Interviewer: What is the target, and where does the binder sit on it?

Designer: It is bacterial S17, a protein of the 30S ribosomal subunit. The binder, a nanobody, sits against a surface made mostly of strands, with loops alongside. Every structure and outcome here is a computer prediction, with no binding measurements behind it.

Interviewer: The target sequence is: MAAEIIVEKGIVLKAQEGRVVVGVKRMVRGSFGRITVRTTKLYADDSRRISSVGDTVVVRFTHPISSSKRWRLVEVVTKVGTAVGGAQNA

The starting nanobody, numbered sequentially rather than by an antibody scheme, is: QVQLQESGGGLVQAGGSLRLSCAGSGRSLSDYHMAWFRQAPGKEREFVSSIDWDDGSTVYRDSVKGRFTIARDNAANAVYLQMNSLKPEDTAVYYCAAFDEYEFSWYWGQGTQVTVSS

In silico complex, binder last:
């Protein structure tokens, strides 16, 4: 049996000491088909310290043999600072 | 929809202090992950500090730890950045930002200029 690879894409909300909190967008269908957005927080390792708050990143769920389950940051997709100051409603 | 307005920037001599304010309207800032960023001319915008809506935990860029303090005042619907022991390298436009979970994006204020002279 092959283990499933689970990845998520989200925005770094906190980054400290080689650990990150990543917000992941969820679209949830409610009553009468209405779509709402929720943010799920994932707690991930970034021991290489390649990300910063505001970056868009990919995290991968890891399932080591020792039964510890955790997320690991594997890629920075977009650095913060390329979309700041003009594209958002205020 | 949240709207953010920064204030408190200005010119200060090295070693001085400033307190930046970020006033929110439209929504309570206590529901947001709030952050301060800064951008110096010719450089990328960089993270300075954040305060989580969930547990109130704070994070600081290493170069400002011990000098800057982020705080939230829910009664005033505001977030503050107390900046002490300012250095010329702290010169930048400082931006307040709120992460909007419904739009899955950051909302930004207009920025406030901080200039630290030697």
């Amino acid at each position: 049996m092959a283990a499933e690879i689970i990845v998520e894409k989200g925005i770094v909300l906190k980054a400290q000491e080689g650990r990150v909190v990543v917000g992941v967008k969820r679209m949830v269908r409610g009553s009468f088909g209405r779509i709402t957005v929720r943010t799920t927080k994932l707690y991930a390792d970034d021991s290489r310290r390649i990300s910063s708050v505001g970056d868009t990143v990919v995290v991968r769920f890891t399932h080591p043999i020792s039964s510890s389950k955790r997320w690991r940051l594997v890629e920075v997709v977009t650095k913060v600072g390329t979309a700041v100051g003009g594209a958002q409603n205020a | 929809q949240v709207q953010l307005q920064e204030s408190g920037g200005g010119l200060v001599q090295a070693g001085g202090s400033l307190r930046l304010s970020c006033a929110g309207s439209g929504r309570s800032l206590s529901d947001y992950h709030m952050a301060w960023f800064r951008q110096a001319p010719g450089k990328e915008r960089e993270f300075v500090s954040s305060i989580d809506w969930d547990d109130g935990s704070t994070v600081y860029r290493d170069s400002v730890k011990g000098r800057f303090t982020i705080a939230r005042d829910n009664a005033a619907n505001a977030v503050y950045l107390q900046m002490n022991s300012l250095k010329p390298e702290d010169t930048a436009v400082y931006y307040c930002a709120a992460f909007d979970e419904y739009e899955f994006s950051w909302y930004w204020g207009q920025g406030t200029q901080v200039t630290v002279s030697s």

What does p.Phe104Arg do, in the nanobody's CDR3?

Designer: Phe104 rests on the target's Ile11, Gly23, Val24 and Lys25. The substitution is predicted to diminish binding sharply, leaving no reliable pose. A charged side chain probably suits this largely nonpolar patch poorly, especially beside a lysine.

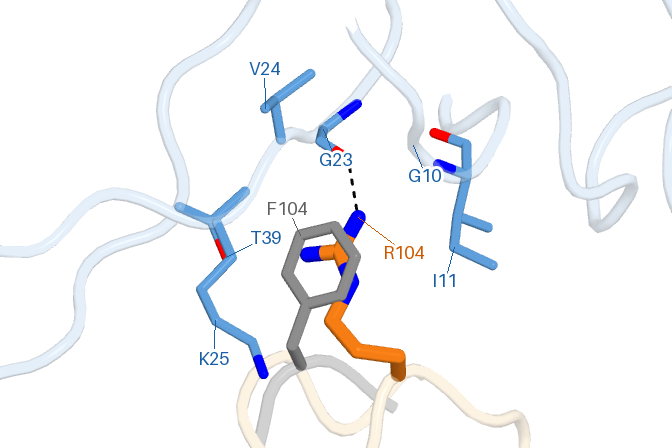
Close-up of p.Phe104Arg near target Ile11, Gly23, Val24 and Lys25, with the old side chain gray, the new one orange and target residues blue. These views use one predicted model apiece and draw its polar contacts as dashes; only those that persist from model to model count as bonds in the text.

Interviewer: What about p.Tyr102Gly, in the same loop?

Designer: Tyr102 only grazes the target's Val37. The prediction is essentially unchanged. Glycine grazes Val37 too, so the ring seems to contribute little.

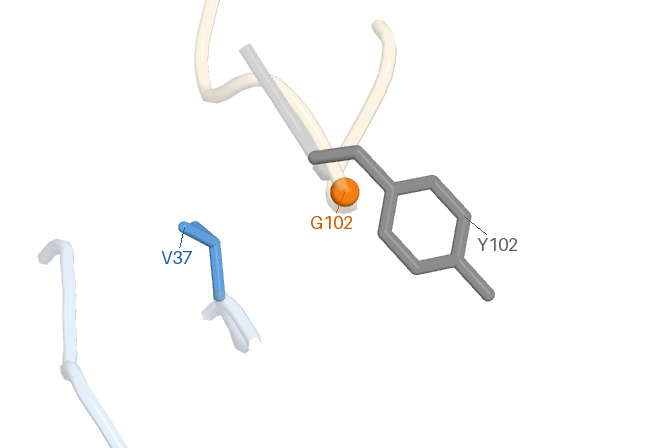
The p.Tyr102Gly substitution beside target Val37.

Interviewer: And p.Tyr102Phe?

Designer: This removes just the hydroxyl from the ring brushing target Val37, and it comes out level. Phe102 leans on target Arg38, while the binder's Phe104 gains target Thr39 and its Phe99 loses target Ile11. The exchanges may cancel out.

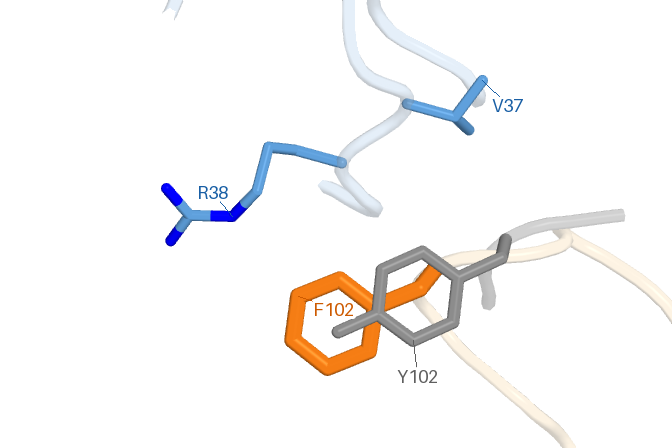
View of p.Tyr102Phe with target Val37 and Arg38.

Interviewer: How does p.Tyr102Asp fare?

Designer: An acid replaces the tyrosine at the edge of target Val37, and predicted binding holds steady. Aspartate makes the same faint contact, suggesting an exposed position that tolerates charge.

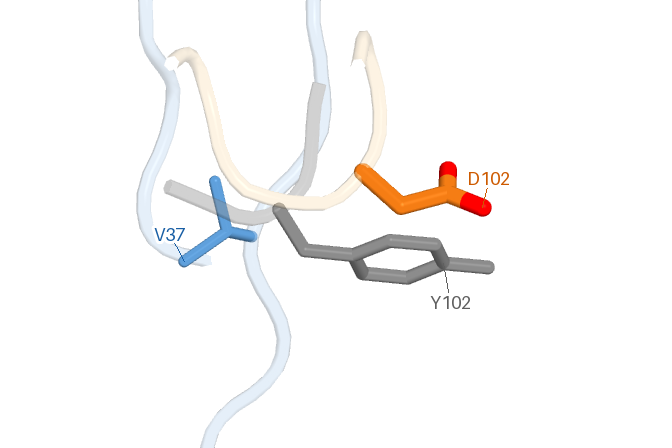
Close-up of p.Tyr102Asp and target Val37.

Interviewer: What happens with p.Ser105Asn, also in CDR3?

Designer: Ser105 has no lasting contact with the target. The variant ties with the parent sequence in the prediction. Asparagine just reaches target Ile11, apparently too lightly to matter.

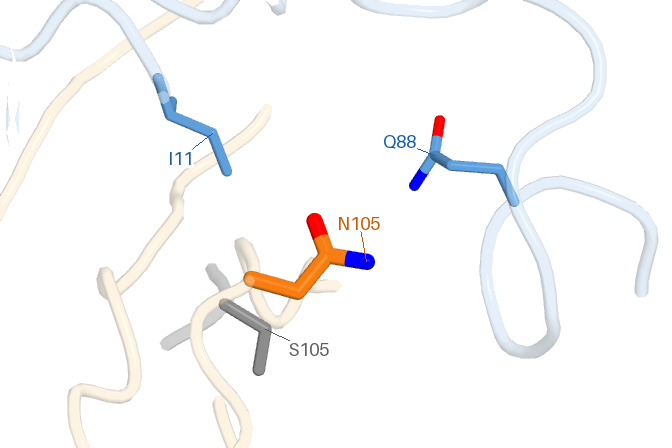
The p.Ser105Asn substitution with target Ile11 and Gln88.

Interviewer: What does p.Phe104Ala show?

Designer: It cuts the ring lying over target Ile11, Gly23, Val24 and Lys25 down to a methyl group. It comes out behind in the prediction, with no dependable pose. Alanine is nonpolar but presumably too small to cover the patch.

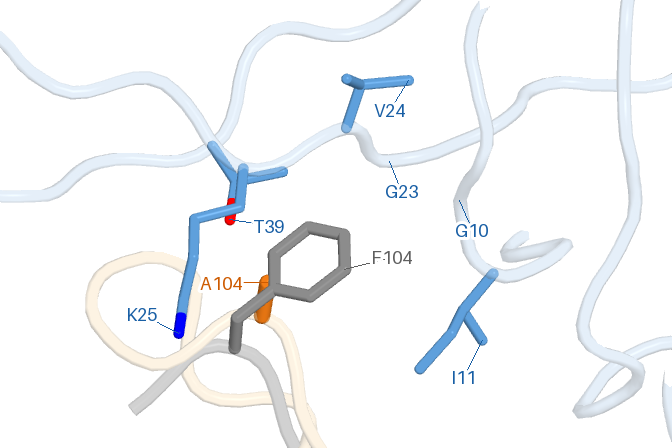
View of p.Phe104Ala among target Ile11, Gly23, Val24 and Lys25.

Interviewer: And p.Phe104Glu?

Designer: The ring on that same patch gives way to an acid, which is predicted to diminish binding. No convincing pose emerges. Glutamate could in principle pair with target Lys25, but that seems a poor trade for aromatic packing.

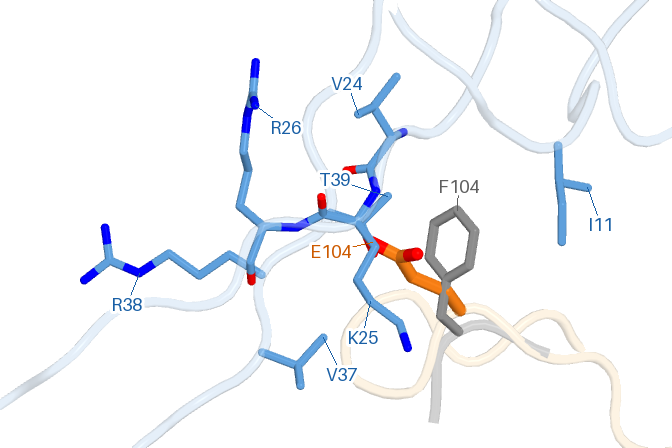
The p.Phe104Glu variant laid onto the parent pose, near target Ile11, Val24 and Lys25.

Interviewer: What about p.Glu101Arg, in CDR3?

Designer: Glu101 hydrogen-bonds through its backbone to target Thr39. Reversing the charge is predicted to boost binding, and this becomes the parent sequence. Arg101 keeps that bond, adds one between the two backbones and packs against Thr39. The binder's Phe104 also gains Thr39, while its Phe99 loses target Ile11. Arginine may help the loop settle against the target strand.

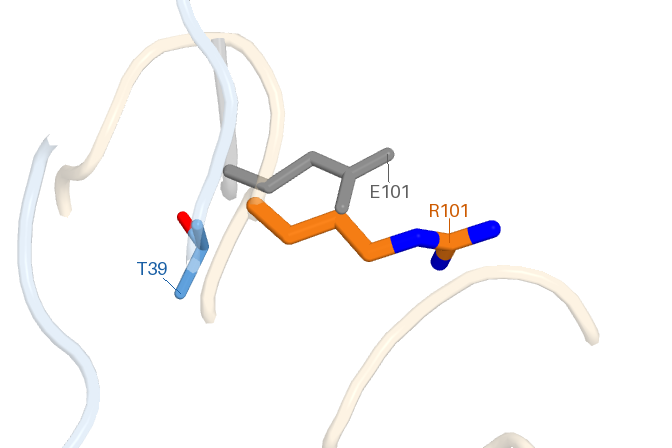
Close-up of p.Glu101Arg beside target Thr39.

Interviewer: Over in CDR2, what does p.Asp52Tyr do?

Designer: Asp52 packs against target Lys14 and forms salt bridges with it and with Lys41. The variant comes out behind in the prediction, in a shifted pose. Tyr52 meets target Lys14 and Val53 and hydrogen-bonds to the backbone of Ala15. The binder's Asp54 picks up Lys14, but its His33 loses both Lys14 and a bond to the backbone of target Leu13. The new contacts probably cannot make up for the lost charge.

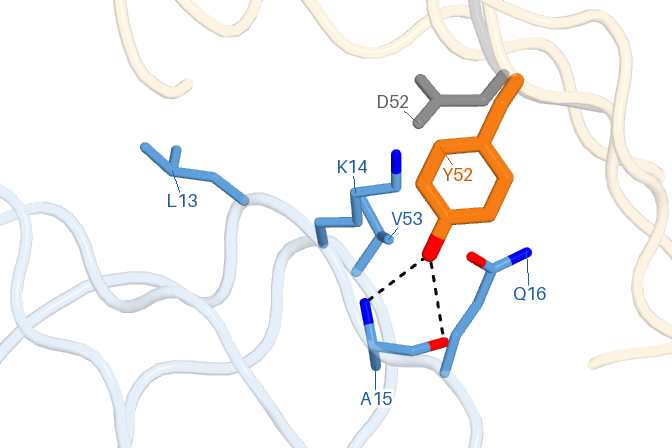
The p.Asp52Tyr substitution, with the old binder laid onto the new pose, near target Lys14, Ala15 and Val53.

Interviewer: How does p.Tyr102Phe behave with Arg101 in place?

Designer: Tyr102 now skims target Val37 and Arg38. Predicted binding stays about the same. Phe102 settles on Arg38, but the binder's Arg101 loses its backbone-to-backbone bond with target Thr39, perhaps offsetting the added contact.

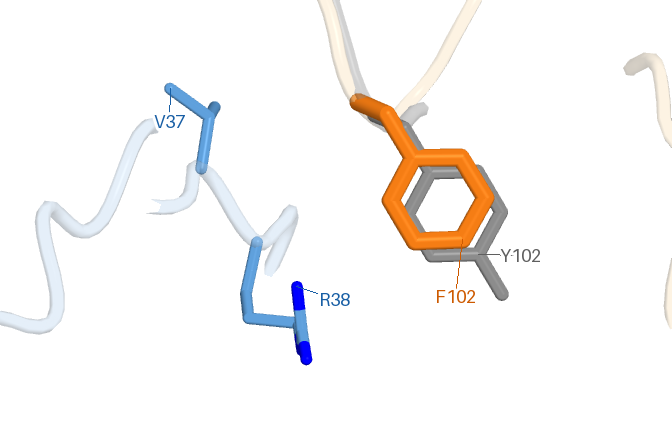
View of p.Tyr102Phe next to target Val37 and Arg38.

Interviewer: And p.Phe104Arg in this background?

Designer: Phe104 here covers target Thr39 as well as Ile11, Gly23, Val24 and Lys25. The variant falls far behind in the prediction and finds no reliable pose. The change at 101 apparently does not relieve the need for a ring here.

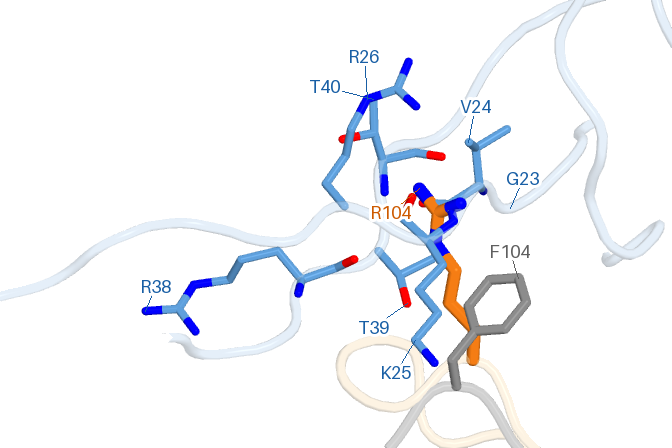
The p.Phe104Arg variant laid onto the parent pose, near target Gly23, Val24, Lys25 and Thr39.

Interviewer: What comes of p.Asp52Asn?

Designer: The aspartate bridging target Lys14 and Lys41 becomes a neutral amide. This is predicted to diminish binding greatly, and the pose becomes uncertain. Since the shape hardly changes, the negative charge is the likely requirement. Tyrosine may have suffered less because it found other contacts.

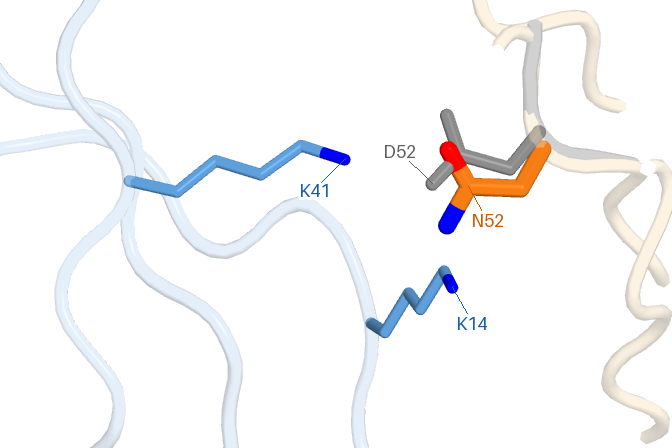
The p.Asp52Asn variant laid onto the parent pose, with target Lys14 and Lys41.

Interviewer: What about p.Val59His, also in CDR2?

Designer: Val59 lightly touches target Lys14, Ala15 and Gln16. The prediction barely moves. Histidine hydrogen-bonds to the Ala15 backbone and packs against Gln16, so added contacts need not bring a predicted gain. The parent sequence keeps valine.

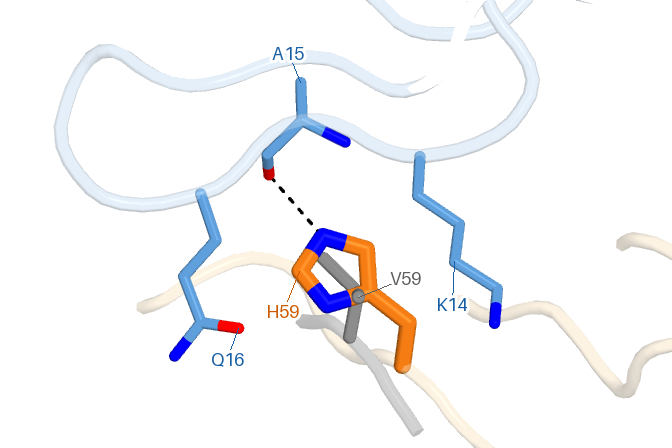
Close-up of p.Val59His with target Lys14, Ala15 and Gln16.

Interviewer: How does p.Arg101Ser turn out?

Designer: Arg101 lies against target Thr39 and bonds to it through the backbone. Serine comes out far behind in the prediction, without a trustworthy pose. It offers the same backbone groups, so the longer side chain of arginine, or even glutamate, may help hold the loop in place.

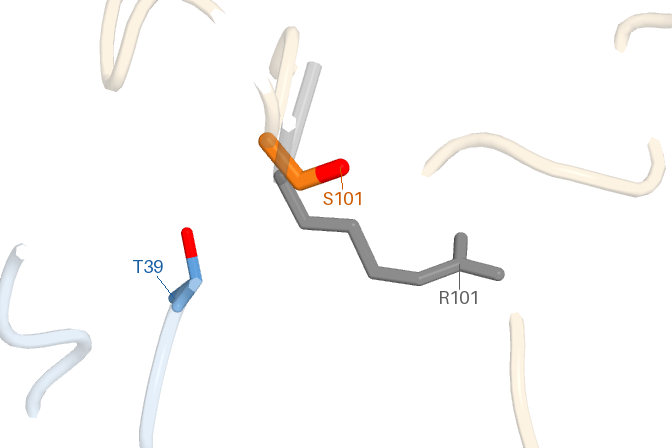
The p.Arg101Ser variant laid onto the parent pose, beside target Thr39.

Interviewer: And p.Phe104Trp?

Designer: Phe104 spans target Ile11, Gly23, Val24, Lys25 and Thr39. Tryptophan comes out ahead in the prediction and joins the parent sequence. It keeps those contacts except Thr39, which the binder's Trp53 takes up. The binder's Phe99 trades target Leu13 for Ile11, and its His33 contact and Asp52 salt bridge with target Lys14 disappear. The broader ring probably covers the patch better, lying close where Gly23 has no side chain.

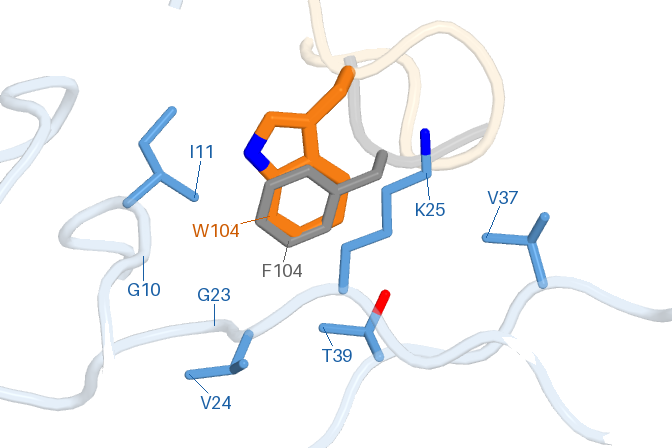
View of p.Phe104Trp among target Ile11, Gly23, Val24, Lys25 and Thr39.

Interviewer: What does p.Asp54Tyr do in CDR2?

Designer: Asp54 forms a salt bridge with target Lys41. The substitution is predicted to diminish binding by a wide margin. Tyrosine hardly reaches Lys41 and cannot balance its charge, which suggests that this acid matters alongside Asp52.

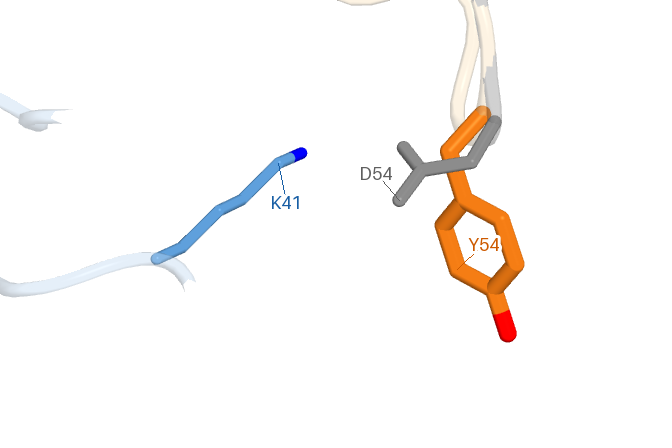
Close-up of p.Asp54Tyr and target Lys41.

Interviewer: What about p.Arg101Lys?

Designer: In the current parent sequence, Arg101 only brushes target Val37 and Thr39. Lysine comes out behind in the prediction. It brushes the same residues, and the binder's Phe99 and Trp106 even gain target Leu13 and Val53, respectively. The contacts do not explain the drop, but positive charge alone seems insufficient.

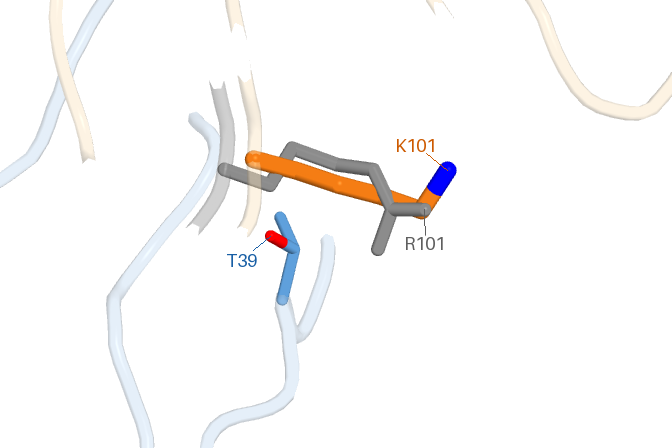
The p.Arg101Lys substitution beside target Thr39.

Interviewer: And p.Ser105Glu?

Designer: Ser105 now sits in slight contact with Asn89, in a target loop. The prediction shows no real difference. Glutamate finds no steady partner, consistent with a position at the margin of the interface.

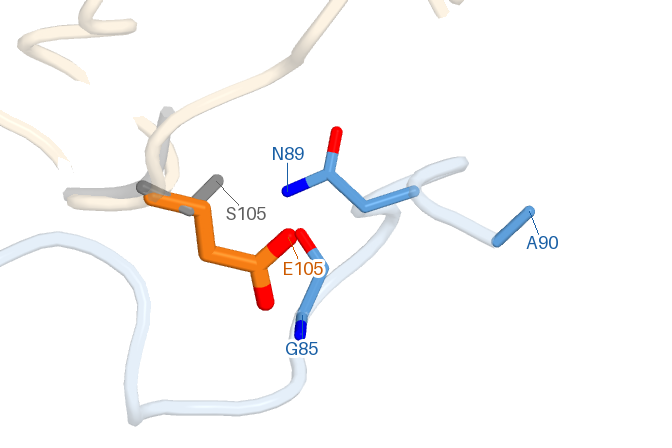
View of p.Ser105Glu with target Gly85, Asn89 and Ala90.

Interviewer: In CDR1, what does p.His33Phe do?

Designer: His33 rests on target Leu13 and hydrogen-bonds to its backbone. Phenylalanine is predicted to boost binding and is carried forward. The pose shifts, with Phe33 packing on target Leu13 and Val53, while the binder's Asp52 and Ser57 lose contacts with target Lys14. A nonpolar ring against these aliphatic residues is plausibly worth more than the hydrogen bond.

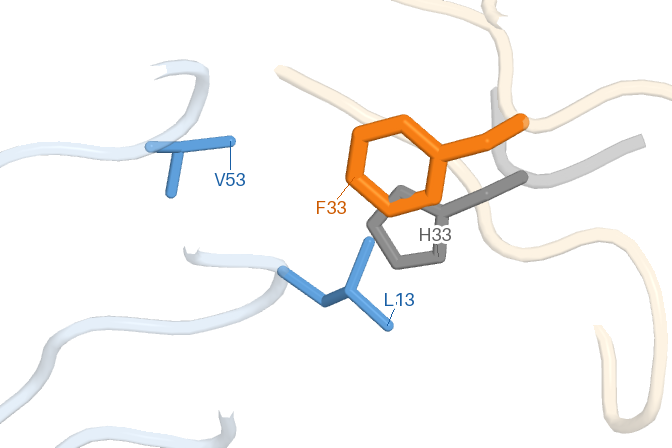
Close-up of p.His33Phe with target Leu13 and Val53.

Interviewer: Which design is best overall?

Designer: The one carrying p.His33Phe + p.Glu101Arg + p.Phe104Trp. It comes out far ahead of the start in the prediction, though its modelled interface is only moderately confident.

Its sequence is: QVQLQESGGGLVQAGGSLRLSCAGSGRSLSDYFMAWFRQAPGKEREFVSSIDWDDGSTVYRDSVKGRFTIARDNAANAVYLQMNSLKPEDTAVYYCAAFDRYEWSWYWGQGTQVTVSS

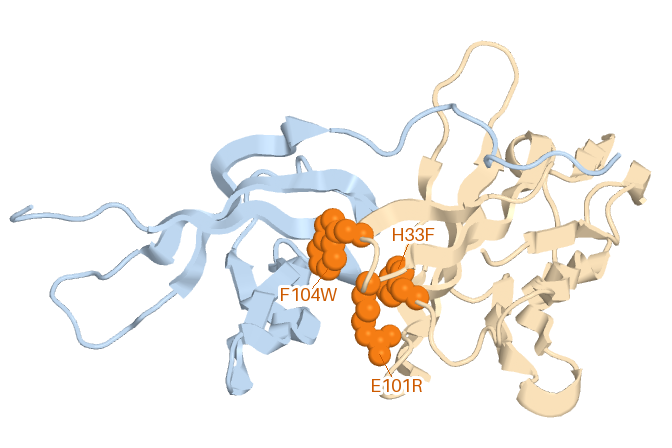
The whole final complex, with the target pale blue, the binder pale orange and side chains that differ from the start as orange spheres.

Interviewer: So what does this target want from a binder?

Designer: The predictions favor aromatic rings on its nonpolar patches: tryptophan at binder position 104 over target Ile11, Gly23, Val24 and Lys25, and phenylalanine at 33 against target Leu13 and Val53. They also favor aspartates at binder positions 52 and 54, facing target Lys41, and arginine at 101, although the reason for that is less clear.

The binder's Phe37, Phe47, Trp53, Phe99, Trp106 and Trp108 add packing in the model but were never varied. Its positions 59, 102 and 105 tolerate the substitutions tried, without predicted gain. The changes to avoid, by these predictions, are a small or charged side chain at 104, serine or lysine at 101, and loss of the negative charge at 52 or 54.